# Side-chain changes in a minibinder against a SUKH-4 immunity protein

The target was the SUKH-4 immunity protein of a toxin-antitoxin system from Actinomycetes.

Target sequence: MTPPVAGFRSSWTRLYGLAQRLASDAGDAGEVFLPIGLALENPAGPDRAWDYWATPAGAITFASTGGDGVHFSFVPRGGTWPVVMTVPMAFDTPNHVVGADLREFLALGCRTGYYALERLAYGWGRGELIAALQAAGPPGDGLEERHLLGALVIEFGLRPWPDVGERLAELA

Starting binder sequence: MSLKDLNFEDKEIKELAEKVLEFAKKIKEKNNKPDPEEKKEFQKAVDKLFEALKDDPDAMLAFKKEVDPFFYKR

Co-folded model of the target and the binder:
């Protein structure tokens, strides 16, 4: 079966295009979502994996939290391209499938932003994080975070995952 | 980023950070290929440090930036 390359690239292009529209007065499109932990690679540029010890083979890295090594990649998996979060400091379990596609990944963080996701890889605070990811309340804690998360929610029709723990286990 | 940029006021947290940094250096010397026991020990140290810093996200970020280069393949 041929990988659905057009699917993830189309969604990535749409995400970057949203950043470009929001950045008309703010500068670099790749940095538009940095306040919510989603610094973007340009989908029109060359595909590349980042060069951390744990970055999955064949990865196409599309985003990062910007400066702490945490990054997000499309990773080939039997004809699909799930989103994998790589946490280089989580030496025991550095890679976590955090969505079957880009839209599902964006939905995972649509209330909290994406900085907190690395806590899925640590041995503390996971239950508290999962509760926050599932919360139905307004996105973000501040005006800028709420604005940026709101833009993602509207553009992609995002809803929080109803059972984060169960879905993460299914995706693993 | 240099080790001198890593300045924690709490002595216990500073000792934890230094322990994690020392461990990261040892792991780098093995080309980032620690055995399973080393992985668990490093993870335990990171967990303890980050739990201690959970209410100080700026300090946590500063530390992560300091040690980040040890986790590159090259």
């Amino acid at each position: 079966m041929t990988p659905p390359v057009a699917g993830f690239r189309s969604s990535w292009t749409r995400l970057y295009g949203l950043a470009q529209r929001l950045a008309s007065d703010a500068g670099d499109a790749g940095e538009v979502f940095l306040p919510i932990g989603l610094a973007l690679e340009n989908p029109a540029g060359p595909d590349r994996a980042w060069d951390y010890w744990a970055t999955p083979a064949g990865a196409i890295t599309f985003a990062s939290t910007g400066g702490d090594g945490v990054h997000f990649s499309f990773v080939p998996r039997g004809g699909t391209w799930p989103v994998v979060m790589t946490v280089p400091m989580a030496f025991d379990t550095p890679n976590h499938v955090v969505g079957a596609d880009l839209r599902e990944f964006l939905a995972l963080g649509c209330r909290t932003g994406y900085y907190a996701l690395e806590r899925l890889a640590y041995g503390w605070g996971r239950g508290e994080l999962i509760a926050a990811l599932q919360a139905a309340g307004p996105p973000g804690d501040g005006l800028e975070e709420r604005h940026l998360l709101g833009a993602l929610v509207i553009e992609f029709g995002l809803r929080p995952w109803p059972d984060v723990g169960e879905r993460l286990a299914e995706l693993a | 980023m240099s080790l001198k940029d890593l300045n924690f006021e709490d002595k216990e947290i500073k000792e934890l950070a230094e322990k994690v940094l020392e461990f990261a250096k040892k792991i780098k010397e093995k080309n980032n290929k620690p055995d399973p026991e080393e992985k668990k020990e490093f993870q335990k140290a990171v967990d303890k440090l980050f739990e201690a810093l959970k209410d100080d996200p700026d300090a946590m970020l500063a530390f992560k930036k300091e040690v980040d280069p040890f986790f590159y393949k090259r």

All structures and binding effects described here were computed, not measured.

1. Binding after Pro34→Ala/Asp68→Pro/Phe71→Met was predicted to be far weaker than for the starting design, which remained the current lead. In the binder's third helix, Asp68 had hydrogen-bonded to target Tyr52, while Phe71 lay against target Tyr52, Trp53, Pro88, Met89 and Phe91. The mutant could not be placed reliably on the target. Proline lacks the amide hydrogen that a helix uses and may have distorted this segment, although the three changes could not be judged separately.

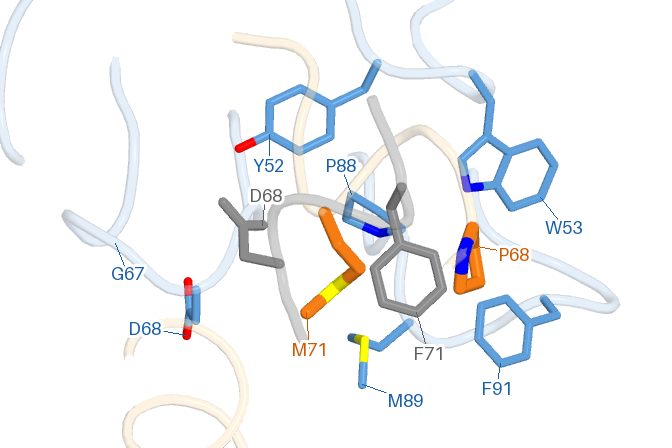
Phe71→Met and Asp68→Pro (old side chains gray, new ones orange) with target residues in blue, including Tyr52, Trp53, Met89 and Phe91. Each close-up shows one of several predicted models, with close polar atoms joined by dashes; only those that persist from model to model count as bonds in the text.

2. Introduced into the binder, Phe23→Tyr/Asp68→Ile/Phe71→Leu improved the predicted affinity, and this mutant became the current lead. Tyr23, in the first helix, reached target Phe91, whereas phenylalanine had made no steady contact. Ile68 gave up the hydrogen bond to target Tyr52 but still touched that residue, and also met the target's own Asp68. Leu71 kept all the partners of Phe71, including a main-chain hydrogen bond with target Trp53. Extra packing and the removal of a negative charge near target Asp68 were both plausible contributors.

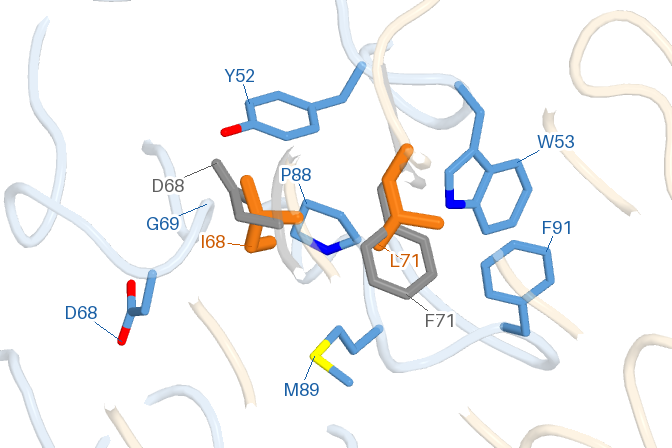
Phe71→Leu and Asp68→Ile with target Tyr52, Trp53, Asp68, Met89 and Phe91.

3. Carrying Lys39→Pro/Glu51→Asn/Lys64→Val/Leu71→Trp, the modeled complex appeared far less stable than that of the current lead. No dependable binding arrangement emerged, leaving several possible causes. Proline could have disturbed the second helix where Lys39 had touched target Phe91, valine could not reproduce the salt bridges from Lys64 to target Asp68 and Glu118, and tryptophan may have been too bulky for the site of Leu71.

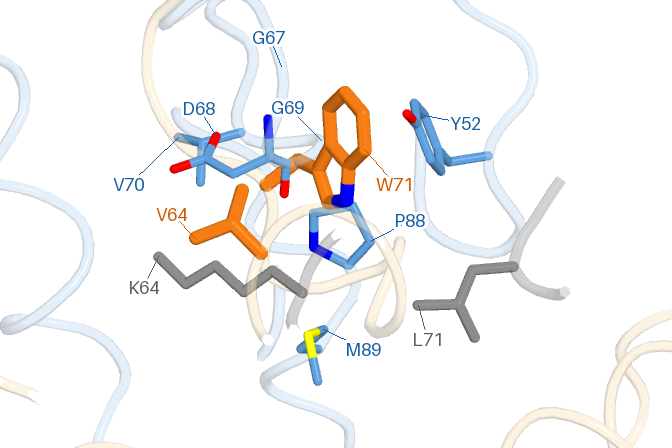
Leu71→Trp and Lys64→Val, laid onto the earlier design's pose, with target Tyr52, Asp68, Pro88 and Met89.

4. When Lys40→Tyr/Phe42→Ala/Tyr72→Met/Lys73→Tyr was modeled, the stability of the complex was essentially unaffected, and the changes were not kept. In the second helix, position 40 lost a marginal contact with target Asp92, and Ala42 retained target Phe91 but not Met89. In the binder's tail, Met72 still rested on target Tyr52 without the former hydrogen bond. Tyr73 preserved the main-chain hydrogen bond with target Asp51, an interaction that needs no particular side chain, which may explain the tolerance there.

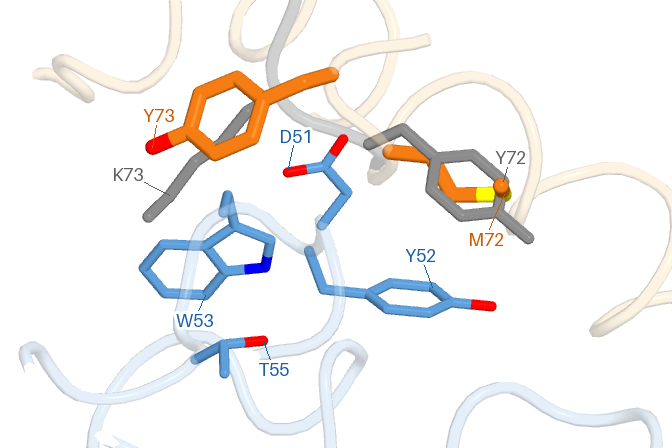
Lys73→Tyr and Tyr72→Met with target Asp51, Tyr52, Trp53 and Thr55.

5. Given Lys64→His/Lys73→Arg, binding was expected to be greatly diminished. Arg73 kept the old contacts and added a salt bridge to target Asp51 and hydrogen bonds to the target backbone at Tyr52, Trp53 and Thr55. His64, in the third helix, still touched target Asp68 but lost the salt bridges to Asp68 and Glu118 and the contact with Met89. Histidine is shorter than lysine and mostly uncharged, so the lost charge pairing probably outweighed anything gained in the tail.

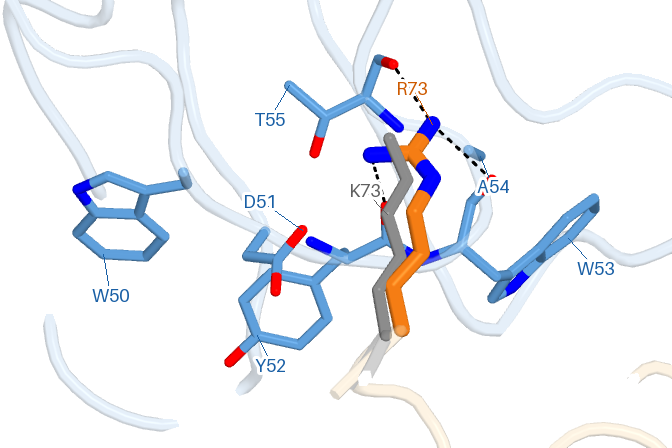
Lys73→Arg with target Asp51, Tyr52, Trp53 and Thr55.

6. Checked in silico, Asn32→Ala/Lys39→Gly looked like an upgrade and became the current lead. Both changes reduced contact: loop residue 32 no longer met target Trp53, and Gly39 only grazed target Phe91 and Asp92. Elsewhere, binder Lys40 settled against target Asp92, Gln43 gained a hydrogen bond to the backbone of target Ala121, and Ile68 reached target Gly69, although Tyr72 lost its hydrogen bond to target Tyr52. The smaller side chains may have let their neighbors seat better.

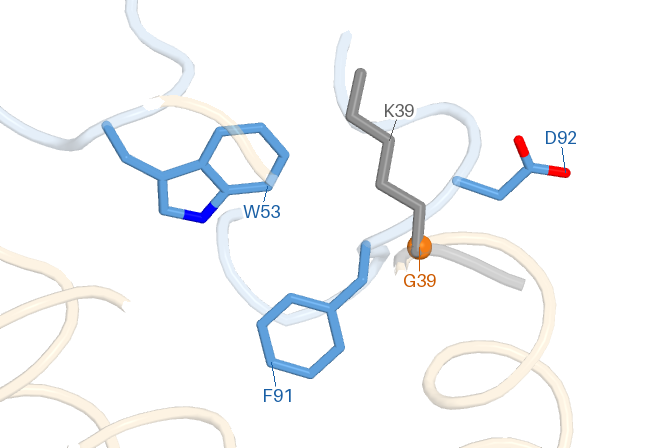
Lys39→Gly with target Trp53, Phe91 and Asp92.

7. Binding after Lys40→Arg/Phe50→Trp/Leu71→Tyr/Tyr72→Val was computed to be much weaker. Trp50, in the second helix, kept target Met89, Tyr122 and Trp124 as partners and added a hydrogen bond to Tyr122, while Tyr71 kept all the partners of leucine. However, Arg40 scarcely reached target Asp92, Val72 lost target Asp51, Gln43 lost its bond to target Ala121, and Ile68 left target Gly69 and Met89. The larger rings at 50 and 71 may have prevented a close fit nearby.

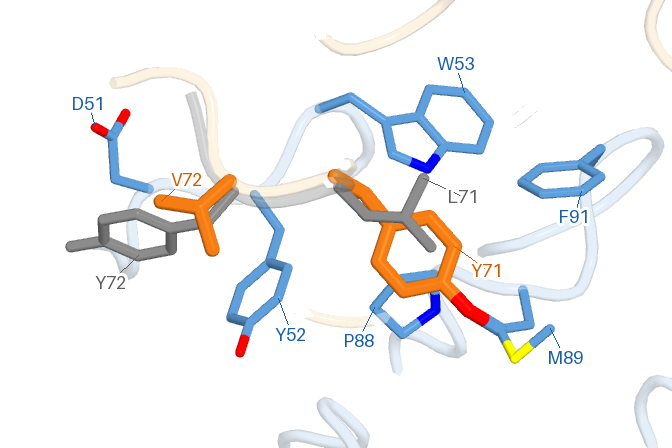
Leu71→Tyr and Tyr72→Val with target Asp51, Tyr52, Trp53, Met89 and Phe91.

8. Introduced into the second helix, Asp47→Leu/Phe50→Pro severely compromised the predicted affinity. Asp47 had hydrogen-bonded to the backbone of target Gly123, and Phe50 had lain against target Met89, Tyr122 and Trp124. The mutant's position on the target was too uncertain to interpret. Proline was the likelier cause, since it would both remove an aromatic contact surface and strain the helix.

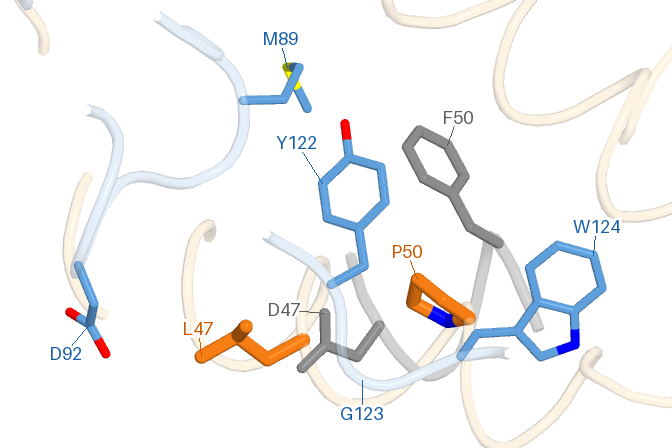
Asp47→Leu and Phe50→Pro with target Met89, Tyr122, Gly123 and Trp124.

9. Carrying Ile27→Arg/Ala32→Asp/Ala59→Leu/Glu66→Ile, the modeled complex appeared more stable, and this mutant became the current lead. In the first helix, Ile27 had touched target Phe91, whereas Arg27 lay against both Phe91 and Trp53. Arginine's flat, cationic end suits aromatic rings and may have helped. Binder Tyr72 also regained its hydrogen bond to target Tyr52. Asp32 in the loop and Leu59 and Ile66 in the third helix made no lasting target contact, but could have acted through the binder's fold.

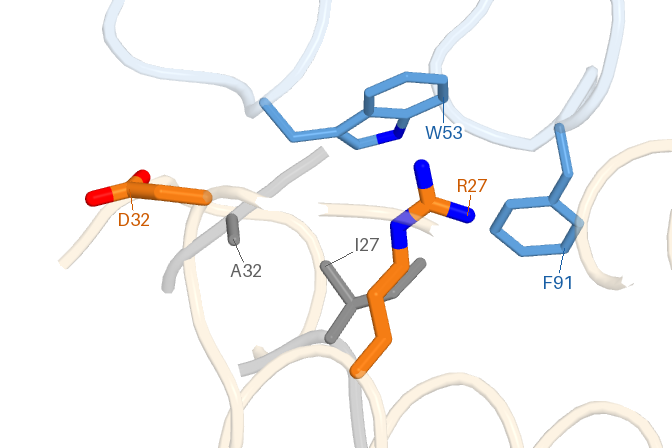
Ile27→Arg and Ala32→Asp with target Trp53 and Phe91.

10. When Asp47→Glu/Lys54→Gly/Lys64→Leu/Ile68→Arg was modeled, the complex was strongly destabilized. Glu47 lost the hydrogen bond to target Gly123, and Gly54 retained little of lysine's contact with target Trp124. Leu64 still met target Met89 but could not pair with Asp68 or Glu118. Arg68 made a new hydrogen bond to the backbone of target Gly67, evidently without compensating. As in mutant 5, the missing charge at binder position 64 was a likely contributor.

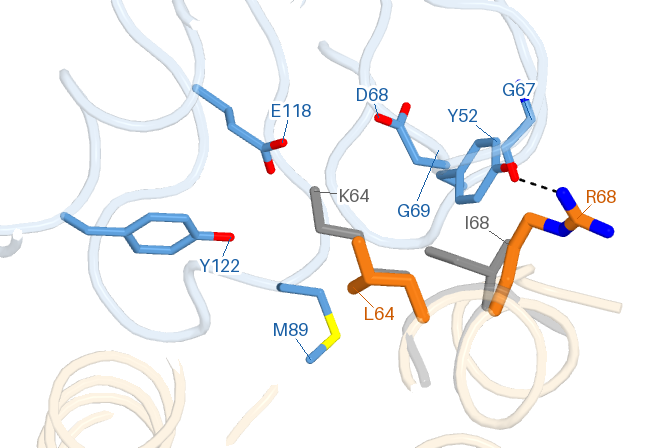
Ile68→Arg and Lys64→Leu with target Tyr52, Gly67, Asp68, Met89 and Glu118.

11. Given Tyr23→Glu/Phe42→Trp/Lys64→Met/Lys65→Leu, the expected binding was sharply diminished. Glu23 lost touch with target Phe91, while Trp42 and Leu65 kept their predecessors' contacts. Met64 lay against target Asp68 and Met89 as lysine had, but without the salt bridges. This suggested that a long, flexible side chain was insufficient without its charge, although the loss at position 23 and that of binder Arg27's contact with target Trp53 could also have mattered.

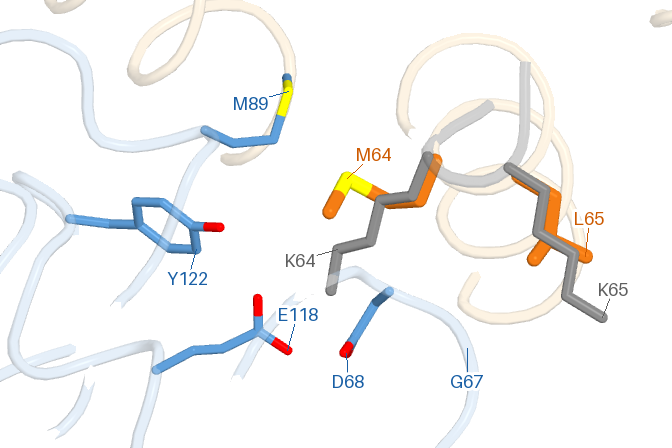
Lys64→Met and Lys65→Leu with target Gly67, Asp68, Met89 and Glu118.

12. Checked in silico, Gln43→Glu/Arg74→Tyr looked about even with the current lead and was not adopted. From the second helix, Gln43 had hydrogen-bonded to the target backbone at Phe91, Asp92 and Ala121. Glu43 bonded to the backbone at Asp92 and Thr93, but brought its negative charge close to that of Asp92. New contacts from binder Val46 to target Met89 and from Asp47 to target Trp124 may have offset the repulsion. The terminal Tyr74 lost only a glancing contact with target Asp51.

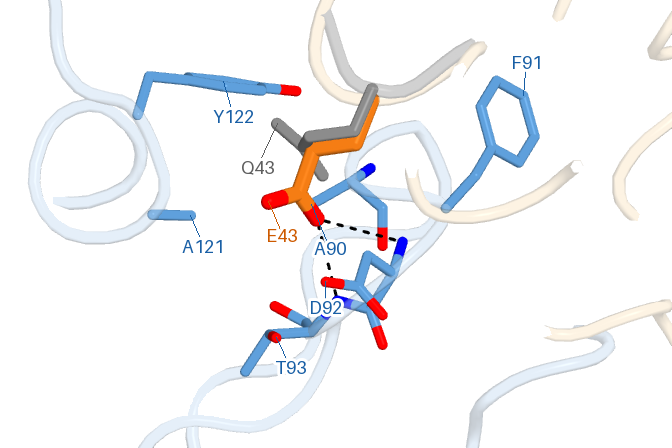
Gln43→Glu with target Phe91, Asp92, Thr93 and Ala121.

13. Binding after Tyr23→Phe/Gly39→Tyr was predicted to be about the same, so the current lead stood. Phe23 still met target Phe91, suggesting that the hydroxyl was dispensable in this setting. Tyr39 lay against target Trp53 and Phe91 where glycine had offered almost nothing, while binder Lys64 lost contact with target Met89 but kept its salt bridges. Position 39 thus seemed to have room for a ring, though the pair of changes brought no net benefit.

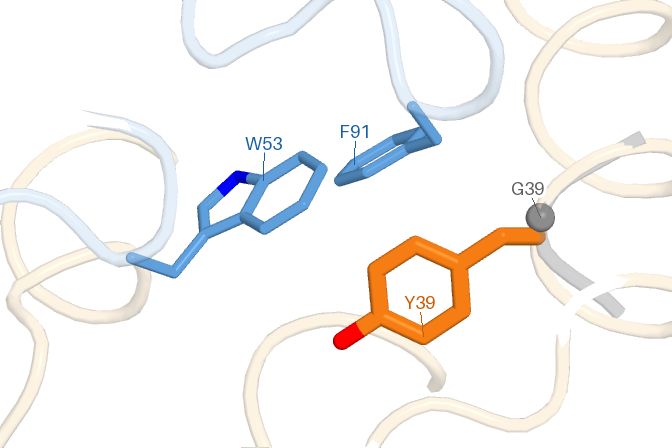
Gly39→Tyr with target Trp53 and Phe91.

14. Introduced into the binder, Glu51→Gln/Tyr72→Trp left the computed affinity roughly conserved and was not carried forward. Gln51, in the second helix, rested on target Trp124 as glutamate had, so this contact apparently needed no charge. Trp72 traded the hydrogen bond to target Tyr52 for broader contact across target Trp50, Asp51 and Tyr52, perhaps an even exchange.

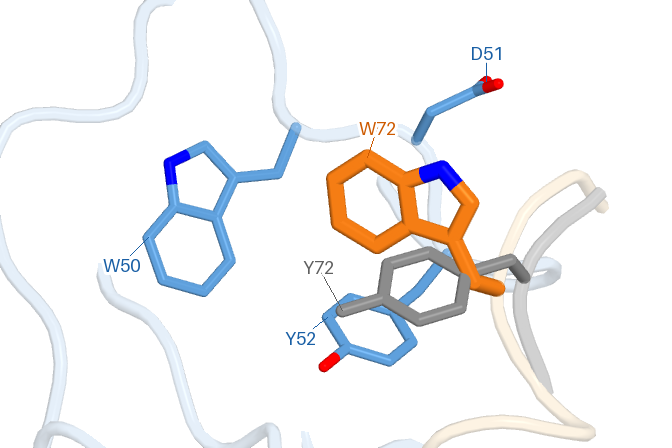
Tyr72→Trp with target Trp50, Asp51 and Tyr52.

15. Carrying Pro34→Phe/Gln43→Arg/Asp47→Leu/Tyr72→Met, the modeled complex appeared about as stable as that of the current lead, which was retained. Arg43 exchanged hydrogen bonds to the target backbone for a salt bridge with target Asp92. Leu47 gave up target Tyr122 and the bond to Gly123, and leaned on Trp124 instead. Loop residue Phe34 still touched target Trp53, and Met72 lay against target Asp51 and Tyr52. The tolerance of Leu47 here supported the suspicion that proline had undone mutant 8.

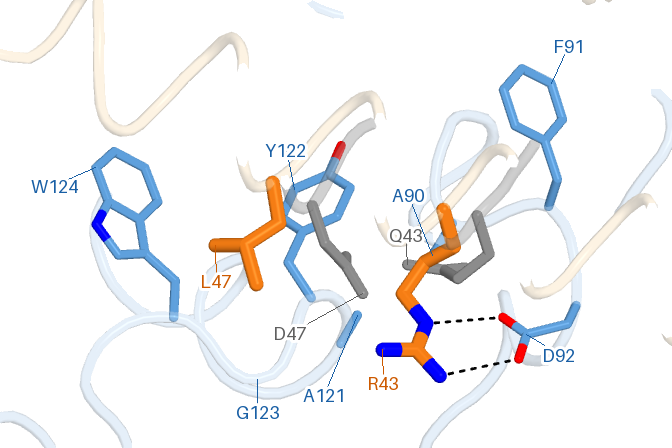
Gln43→Arg and Asp47→Leu with target Asp92, Tyr122, Gly123 and Trp124.

16. When Arg27→Lys/Asp47→Trp/Leu71→Asn was modeled, the complex was greatly destabilized. Lys27 kept both aromatic partners of arginine, and Trp47 touched target Tyr122 and Gly123 without the hydrogen bond. Asn71 retained the main-chain bond with target Trp53 but lost Met89. The binder also shifted, and its Tyr23 and Val46 parted from target Phe91. A small polar amide in the largely nonpolar site of Leu71 was a plausible cause, as was the bulk of Trp47.

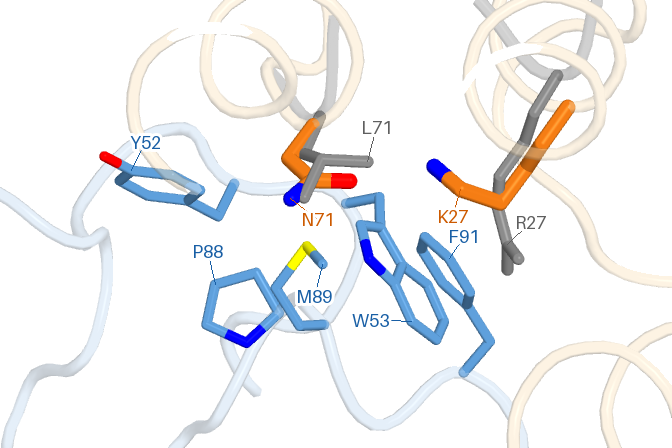
Leu71→Asn and Arg27→Lys with target Tyr52, Trp53, Pro88, Met89 and Phe91.

The best design overall was mutant 9, which included the changes accumulated through mutants 2 and 6. It differed from the start by Phe23→Tyr/Ile27→Arg/Asn32→Asp/Lys39→Gly/Ala59→Leu/Glu66→Ile/Asp68→Ile/Phe71→Leu and was predicted to bind far better, with a confidently modeled interface.

Final binder sequence: MSLKDLNFEDKEIKELAEKVLEYAKKRKEKNDKPDPEEGKEFQKAVDKLFEALKDDPDLMLAFKKIVIPFLYKR

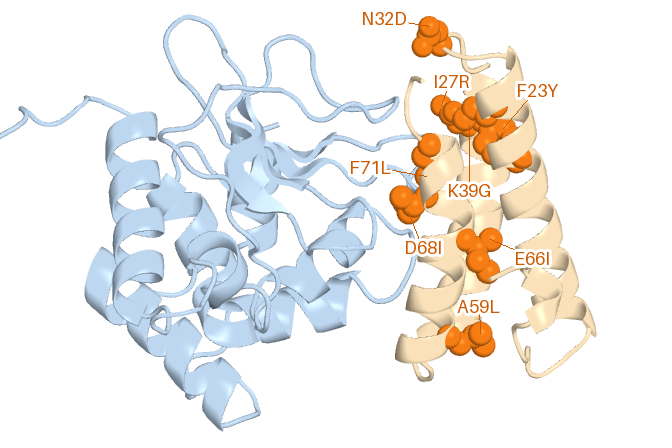
The whole final complex, with the target pale blue, the binder pale orange and the side chains that differ from the start as orange spheres.

The predictions favored a binder that covered the target's aromatic and nonpolar loop residues. Binder Leu71 sat among target Tyr52, Trp53, Pro88, Met89 and Phe91, with nonpolar Ile68 nearby, and binder Phe50 met target Met89, Tyr122 and Trp124. An aromatic residue at binder position 23 and arginine at 27 joined Phe42 and Val46 around target Phe91. The favored polar features were binder Lys64, paired with target Asp68 and Glu118, and main-chain hydrogen bonds from binder positions 71 and 73 to target Trp53 and Asp51. Binder Gln43 and Asp47 also bonded to the target backbone, but some replacements were tolerated there, as at positions 39, 42, 51, 72 and 73.

The predictions disfavored mutants with proline in an interface helix, with Lys64 replaced, or with a bulky tryptophan, a tyrosine or a polar asparagine in place of Leu71. Each of these changes came with others, so the individual preferences remained inferences. Added contacts alone did not ensure better predicted binding, and the favored designs all combined close nonpolar packing with a positive charge at binder position 64.